# Swaps in a nanobody against an N-acetyltransferase

The target, an N-acetyltransferase from Actinomycetota: MDVDVTHRPDRSRFEAEVDGQLAYLDYRRAGDTVVMPHTVVPSEIEGRGVAGELTRTAVAWARDHSLEIDAQCSYVRGWLAEHPDA

The starting nanobody, numbered sequentially rather than by an antibody scheme: QVQLVESGGGLVQPGGSLRLSCAASGSFSHIWLMGWYRQAPGEQRESVASMEDDGTAEYADSVKGRFTISRDNAKNTVALQMNSLKPEDTAVYYCHAIVDGKYYDTGYWGQGTQVTVSS

This is the structural model for those sequences.
Amino acid sequence: MDVDVTHRPDRSRFEAEVDGQLAYLDYRRAGDTVVMPHTVVPSEIEGRGVAGELTRTAVAWARDHSLEIDAQCSYVRGWLAEHPDA
Amino acid sequence: QVQLVESGGGLVQPGGSLRLSCAASGSFSHIWLMGWYRQAPGEQRESVASMEDDGTAEYADSVKGRFTISRDNAKNTVALQMNSLKPEDTAVYYCHAIVDGKYYDTGYWGQGTQVTVSS
Repeated sequence: MDVDVTHRPDRSRFEAEVDGQLAYLDYRRAGDTVVMPHTVVPSEIEGRGVAGELTRTAVAWARDHSLEIDAQCSYVRGWLAEHPDA
Repeated sequence: QVQLVESGGGLVQPGGSLRLSCAASGSFSHIWLMGWYRQAPGEQRESVASMEDDGTAEYADSVKGRFTISRDNAKNTVALQMNSLKPEDTAVYYCHAIVDGKYYDTGYWGQGTQVTVSS
């Protein structure tokens, strides 16, 4: 499923809007580490792969910027474990 | 599943006050964020105020100093004290809650309560 993810650096998060509902993955920078504490999906759009697309985009962004990821969100932690080459 | 029930909306004169309340019920483990959004006709829904379970609050610039959010974690309720109300505050106000999930957090919305500020 193709989900349009938008990076909002002014809000320190990645966003996806599906059917008028906004899901997001927030982050904060601590030096060369980016902490990813929450991935939030509205109940109305669960089960559509939105959390996975948010995570893929955020991880790619962090890798492109040579940032270490502190995956405090359990979804991101599990995603990284299942995608070791990412 | 989580149900959010708002109360306290109504009609008030400019300069007046209202207190909105919202209670969460249903099957959930923990609510880390509760808050309020609002939407006026023809406008985008905007965040008004939110509070994390540790008491950390955030406010939209347009309401700072006039609105106060408070939260009772034991009752899973959130309230918004709205003082010095202006016609620009007229909107449907929605309760919002973010509930911890096993993998990701899930956001829920109330049905909304109308606030009208008119002379």

Every structure here is modeled, and every verdict on binding is a prediction rather than a measurement.

## CDR3 and CDR1

Q: Say we engineer D105→I + G107→T into the binder. D105 rests on target V40 and pairs backbones with T39 and V41, while G107 pairs with V41 and S43. Gain, loss or no real change?

A: A large predicted loss, with no reliable bound structure. Branching so near the backbone may disturb the pairing, though either swap could be responsible.

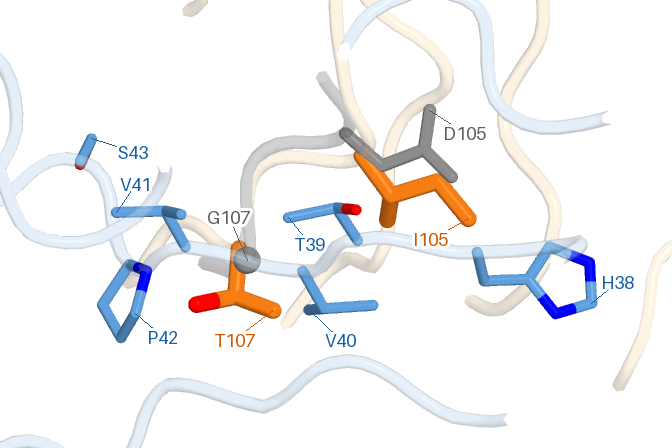
D105→I + G107→T near target T39, V40, V41 and S43, with old side chains gray, new ones orange and target residues blue. These views use one predicted model apiece and draw its polar contacts as dashes; the discussion ignores those that don't recur across predictions.

Q: Binder Y108 lies against target S43. Does Y108→T improve predicted binding?

A: No, it makes it far worse, and the complex cannot be modeled with confidence. Threonine may be too small to replace the ring.

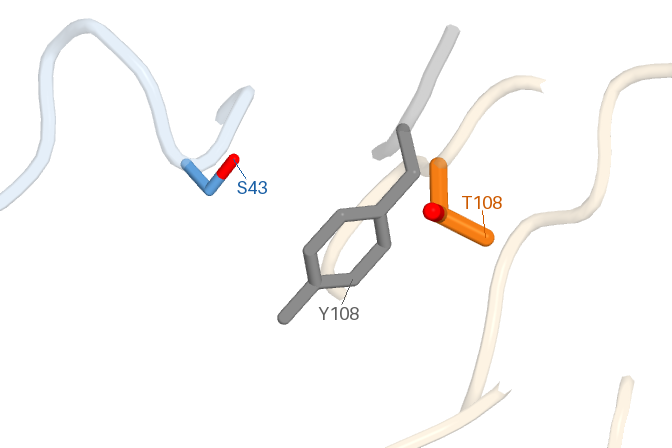
Y108→T beside target S43.

Q: Binder W32 touches target H38. Binder Y104 nestles among target T39, V41, E46, A51 and Y75, hydrogen-bonding to E46. Does W32→N + Y104→R raise binding?

A: It doesn't; predicted binding drops sharply, leaving no trustworthy pose. Both swaps trade aromatic surface for polar groups, which probably costs packing.

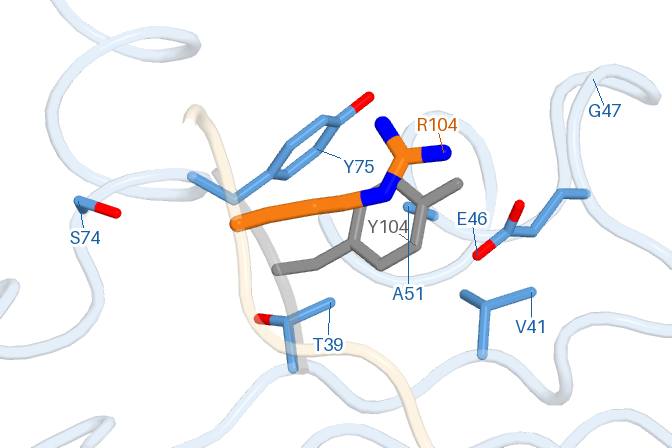
Y104→R among target T39, V41, E46, A51 and Y75.

Q: What would you expect from D105→V alone, at the binder position paired with target T39 and V41?

A: Expect much weaker binding, as the model finds no convincing placement. Valine generally suits strands, but a hydrophobic branch this close to the backbone seems a poor fit here.

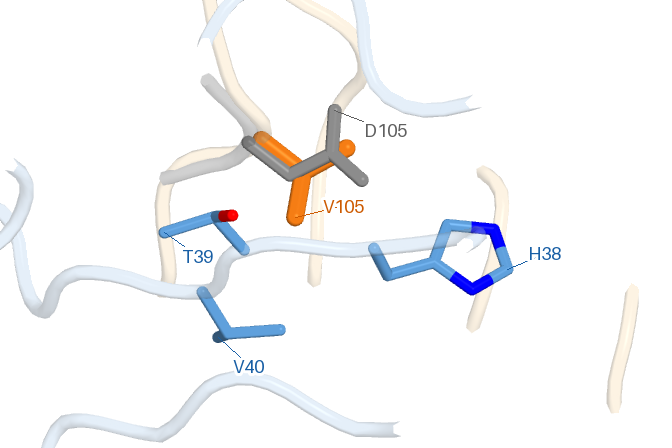
D105→V near target H38, T39 and V40.

Q: Binder T106 touches target S43 and hydrogen-bonds to E46. Which bin does T106→I belong in: stronger, weaker or no change?

A: Stronger, by a wide predicted margin, so this becomes the parent. I106 packs against both S43 and E46. The extra nonpolar surface apparently outweighs losing the threonine's hydrogen bond and another between binder K102 and the target backbone contact at S74.

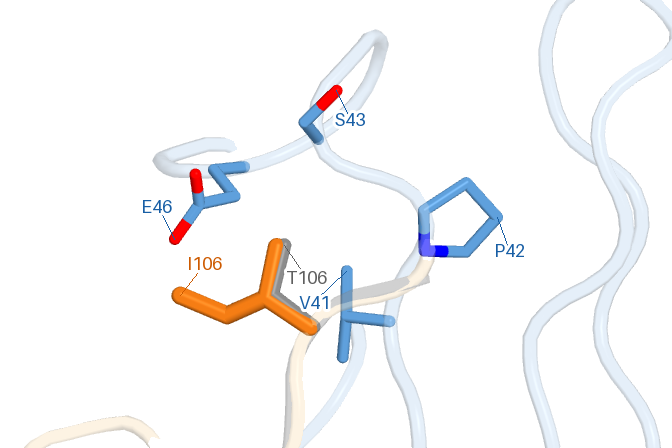
T106→I near target S43 and E46.

## Around the target's central strand and Y75 helix

Q: Say we introduce Y103→W + G107→R. Binder Y103 makes backbone hydrogen bonds with target S74 and Y75, and G107 with V41 and S43. Gain, loss or no real change?

A: A predicted loss. W103 keeps its bond to Y75 and packs against it, but loses the S74 bond, while R107 retains its pairing. The missing bond or the added bulk could be the cause.

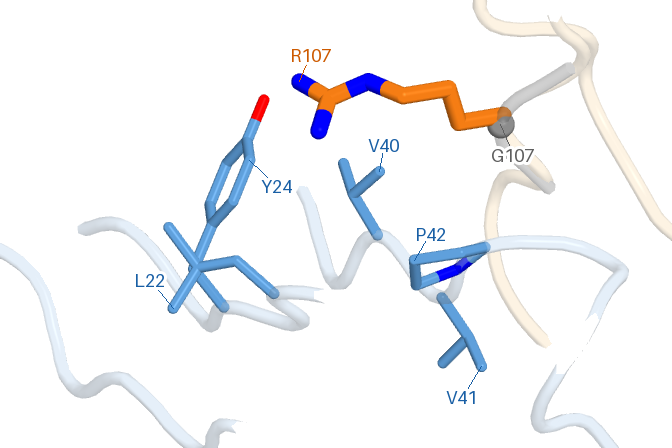
G107→R near target Y24, V40, V41 and P42.

Q: Binder Y104 hydrogen-bonds to target E46, and Y108 leans on S43. Does Y104→F + Y108→W improve predicted binding?

A: No, it is far worse, with no dependable pose. Phenylalanine lacks the hydroxyl for E46, and tryptophan may be oversized at 108. The trial cannot separate these effects.

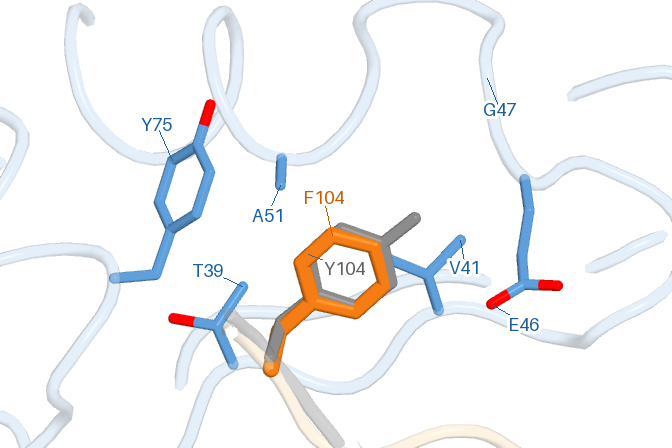
Y104→F among target V41, E46, A51 and Y75.

Q: Both binder Y103 and Y104 touch target Y75, the former through its backbone. Does Y103→F + Y104→R raise binding?

A: It doesn't; the prediction falls steeply and gives no credible complex. Arginine is the likelier cause, since its charge may sit poorly beside target V41 and A51, even with E46 nearby.

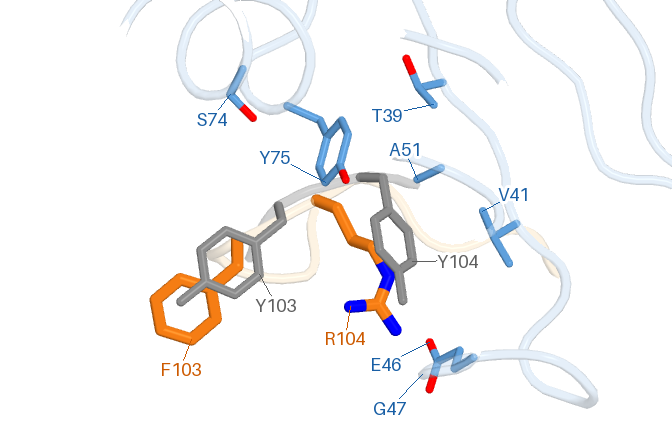
Y103→F + Y104→R near target V41, E46, S74 and Y75.

Q: What would you expect from Y104→N alone, in the pocket lined by target T39, V41, E46, A51 and Y75?

A: Expect far weaker binding, without a well-defined pose. Asparagine can form hydrogen bonds but is probably too short to fill the pocket and reach E46.

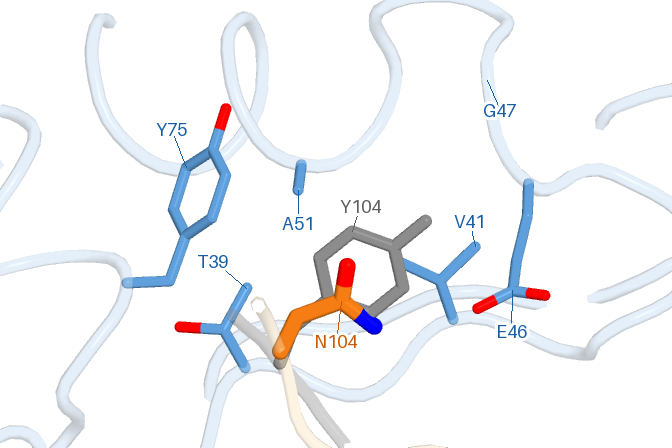
Y104→N among target T39, V41, E46, A51 and Y75.

Q: In this parent, binder D105 also hydrogen-bonds to target H38, next to Y104 in its pocket. Is Y104→M + D105→N stronger, weaker or unchanged?

A: Much weaker, by prediction. M104 still touches target V41, A51 and Y75 but loses T39 and E46. N105 keeps the backbone pairing and V40 contact but drops the H38 bond. Both losses may contribute.

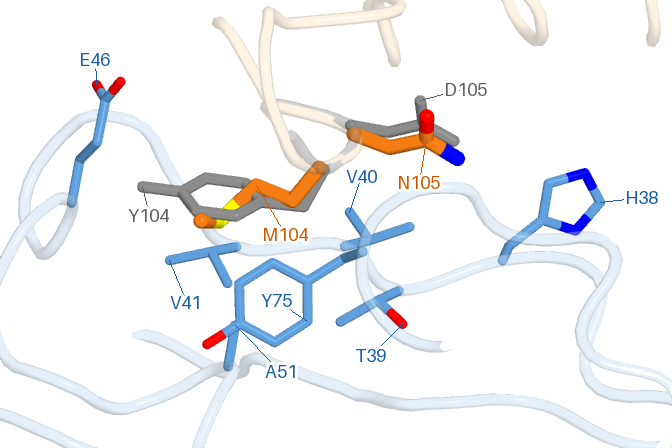
Y104→M + D105→N near target H38, T39, V41, E46 and Y75.

Q: Say we make D100→R + D105→Y. Binder D100 has no lasting target contact, while D105 bonds to H38 and rests on V40. Gain, loss or no real change?

A: A predicted gain, and the pair enters the parent. Y105 preserves the backbone pairing and packs against target H38 and V40, plausibly reaching across them as valine cannot. R100 makes no steady contact, though its charge could help against this acidic target.

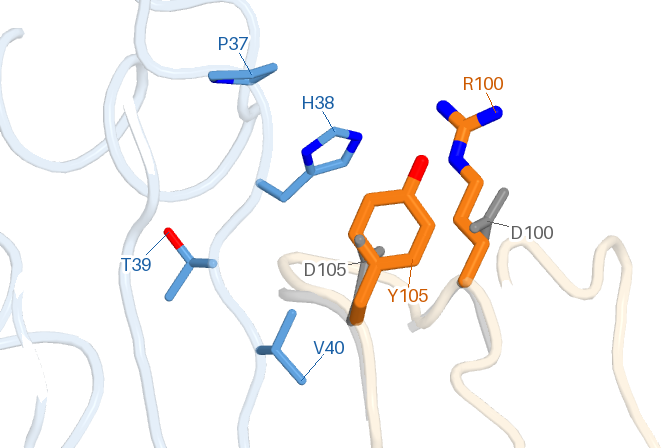
D100→R + D105→Y, with target H38, T39 and V40.

Q: Binder A57, in CDR2, has no persistent target contact, and Y105 covers target H38 and V40. Does A57→T + Y105→D improve predicted binding?

A: No, it makes it worse. D105 keeps the pairing and V40 but loses H38, while T57 gains no contact. This suggests the ring at 105 helps, although A57→T could share the blame.

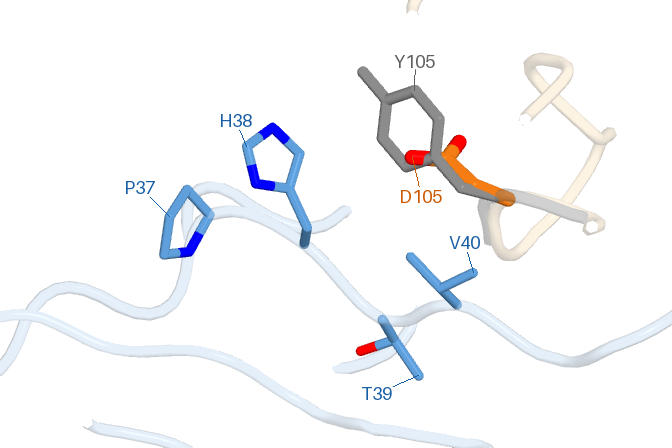
Y105→D near target H38, T39 and V40.

## The ends of the paired stretch and the CDR1 flank

Q: Binder G107 pairs its backbone with target V41 and S43. Does G107→R alone raise binding?

A: It doesn't; it lowers predicted binding greatly. The backbone bonds survive, so the contacts don't explain the drop. Perhaps this spot needs glycine's small size or flexibility, which would also fit the earlier threonine result.

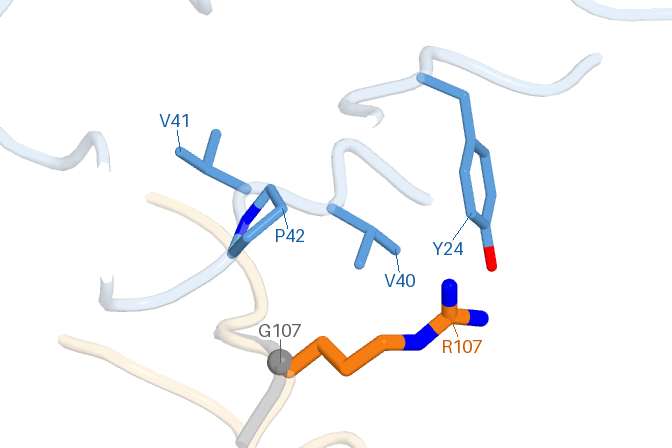
G107→R near target Y24, V40, V41 and P42.

Q: Binder Y103 bonds to target S74 and Y75 and now also packs against Y75, while Y108 touches S43. What would you expect from Y103→F + Y108→F?

A: Expect roughly unchanged binding, and the parent stays. Both phenylalanines keep those contacts, and binder G107 adds a hydrogen bond to target S43. Neither hydroxyl appears essential.

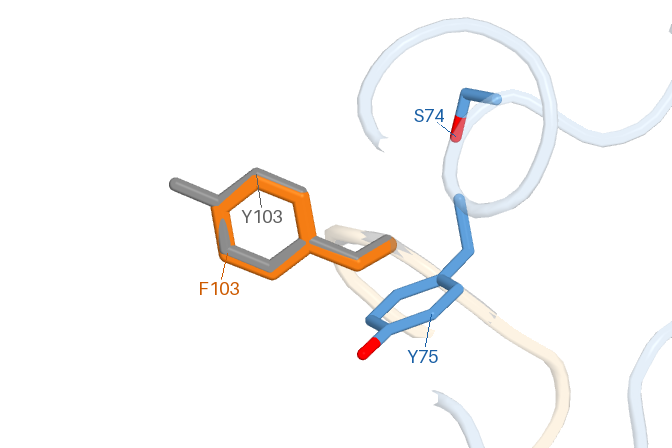
Y103→F beside target S74 and Y75.

Q: Binder I106 sits against target S43 and E46, and Y108 against S43. Is I106→V + Y108→G stronger, weaker or unchanged?

A: Far weaker in the model. V106 keeps both partners, but G108 has no stable contact, and binder Y103 stops packing against target Y75. A new hydrogen bond from binder R100 to target S74 does not compensate. Losing the ring at 108 is the likelier cause, given Y108→T.

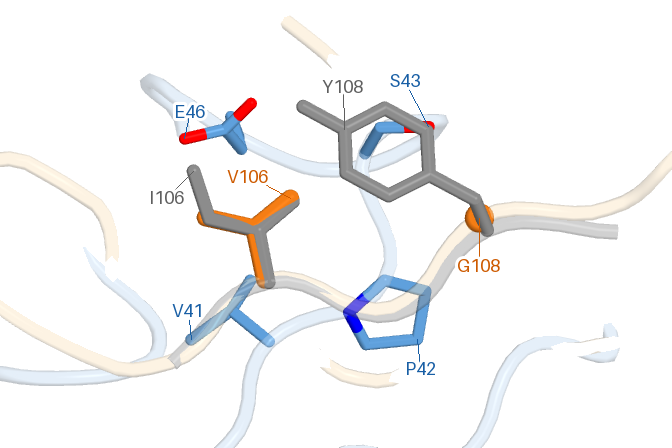
I106→V + Y108→G near target S43 and E46.

Q: Say we make L33→I, at a binder CDR1 position with no steady target contact. Gain, loss or no real change?

A: A predicted gain, and the swap is kept. I33 also stays off the target, but binder G107 gains a hydrogen bond to target S43. That bond appeared in a neutral trial too, so the contacts leave the gain unexplained. An indirect effect on loop shape is possible.

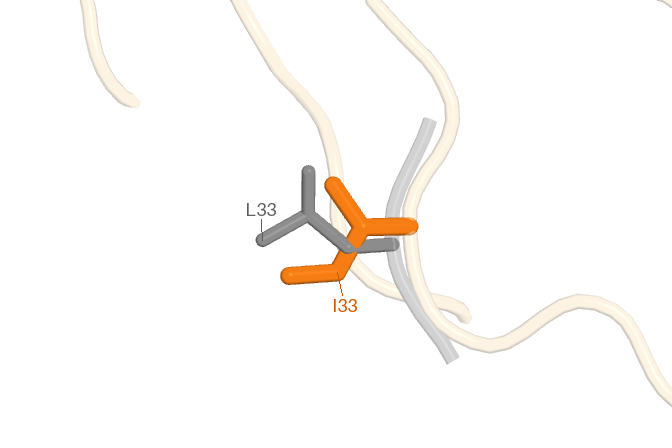
L33→I, with no target residue close enough to be drawn.

## What the target wants

The best design carries L33→I + D100→R + D105→Y + T106→I and is predicted to bind far better than the start, with a confidently modeled interface.

Its sequence: QVQLVESGGGLVQPGGSLRLSCAASGSFSHIWIMGWYRQAPGEQRESVASMEDDGTAEYADSVKGRFTISRDNAKNTVALQMNSLKPEDTAVYYCHAIVRGKYYYIGYWGQGTQVTVSS

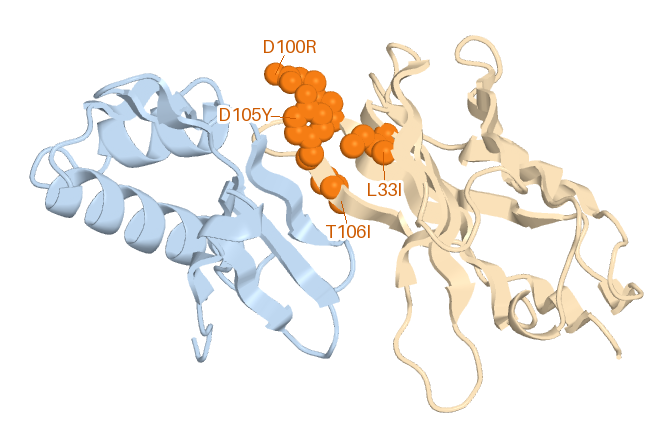
The final complex, with the target pale blue, the binder pale orange and side chains that differ from the start as orange spheres.

The predictions favor a CDR3 whose backbone pairs with target T39, V41 and S43 through binder positions 105 and 107, and with Y75 through 103. Tyrosine at 104 appears central, combining pocket packing with a hydrogen bond to target E46; every design that replaces it fares far worse. The model also prefers tyrosine at 105 over target H38 and V40, isoleucine at 106 against S43 and E46, and glycine at 107. Tyrosine or phenylalanine serves at 103 and 108.

Binder W32, I98 and framework W109 add contacts with target H38, V40 and Q21 respectively, though none is tested alone. Away from direct contact, I33 is favored, while R100's own contribution is unresolved.

The predictions argue against short or charged replacements at 104, beta-branched residues at 105, added bulk at 107 and small residues at 108.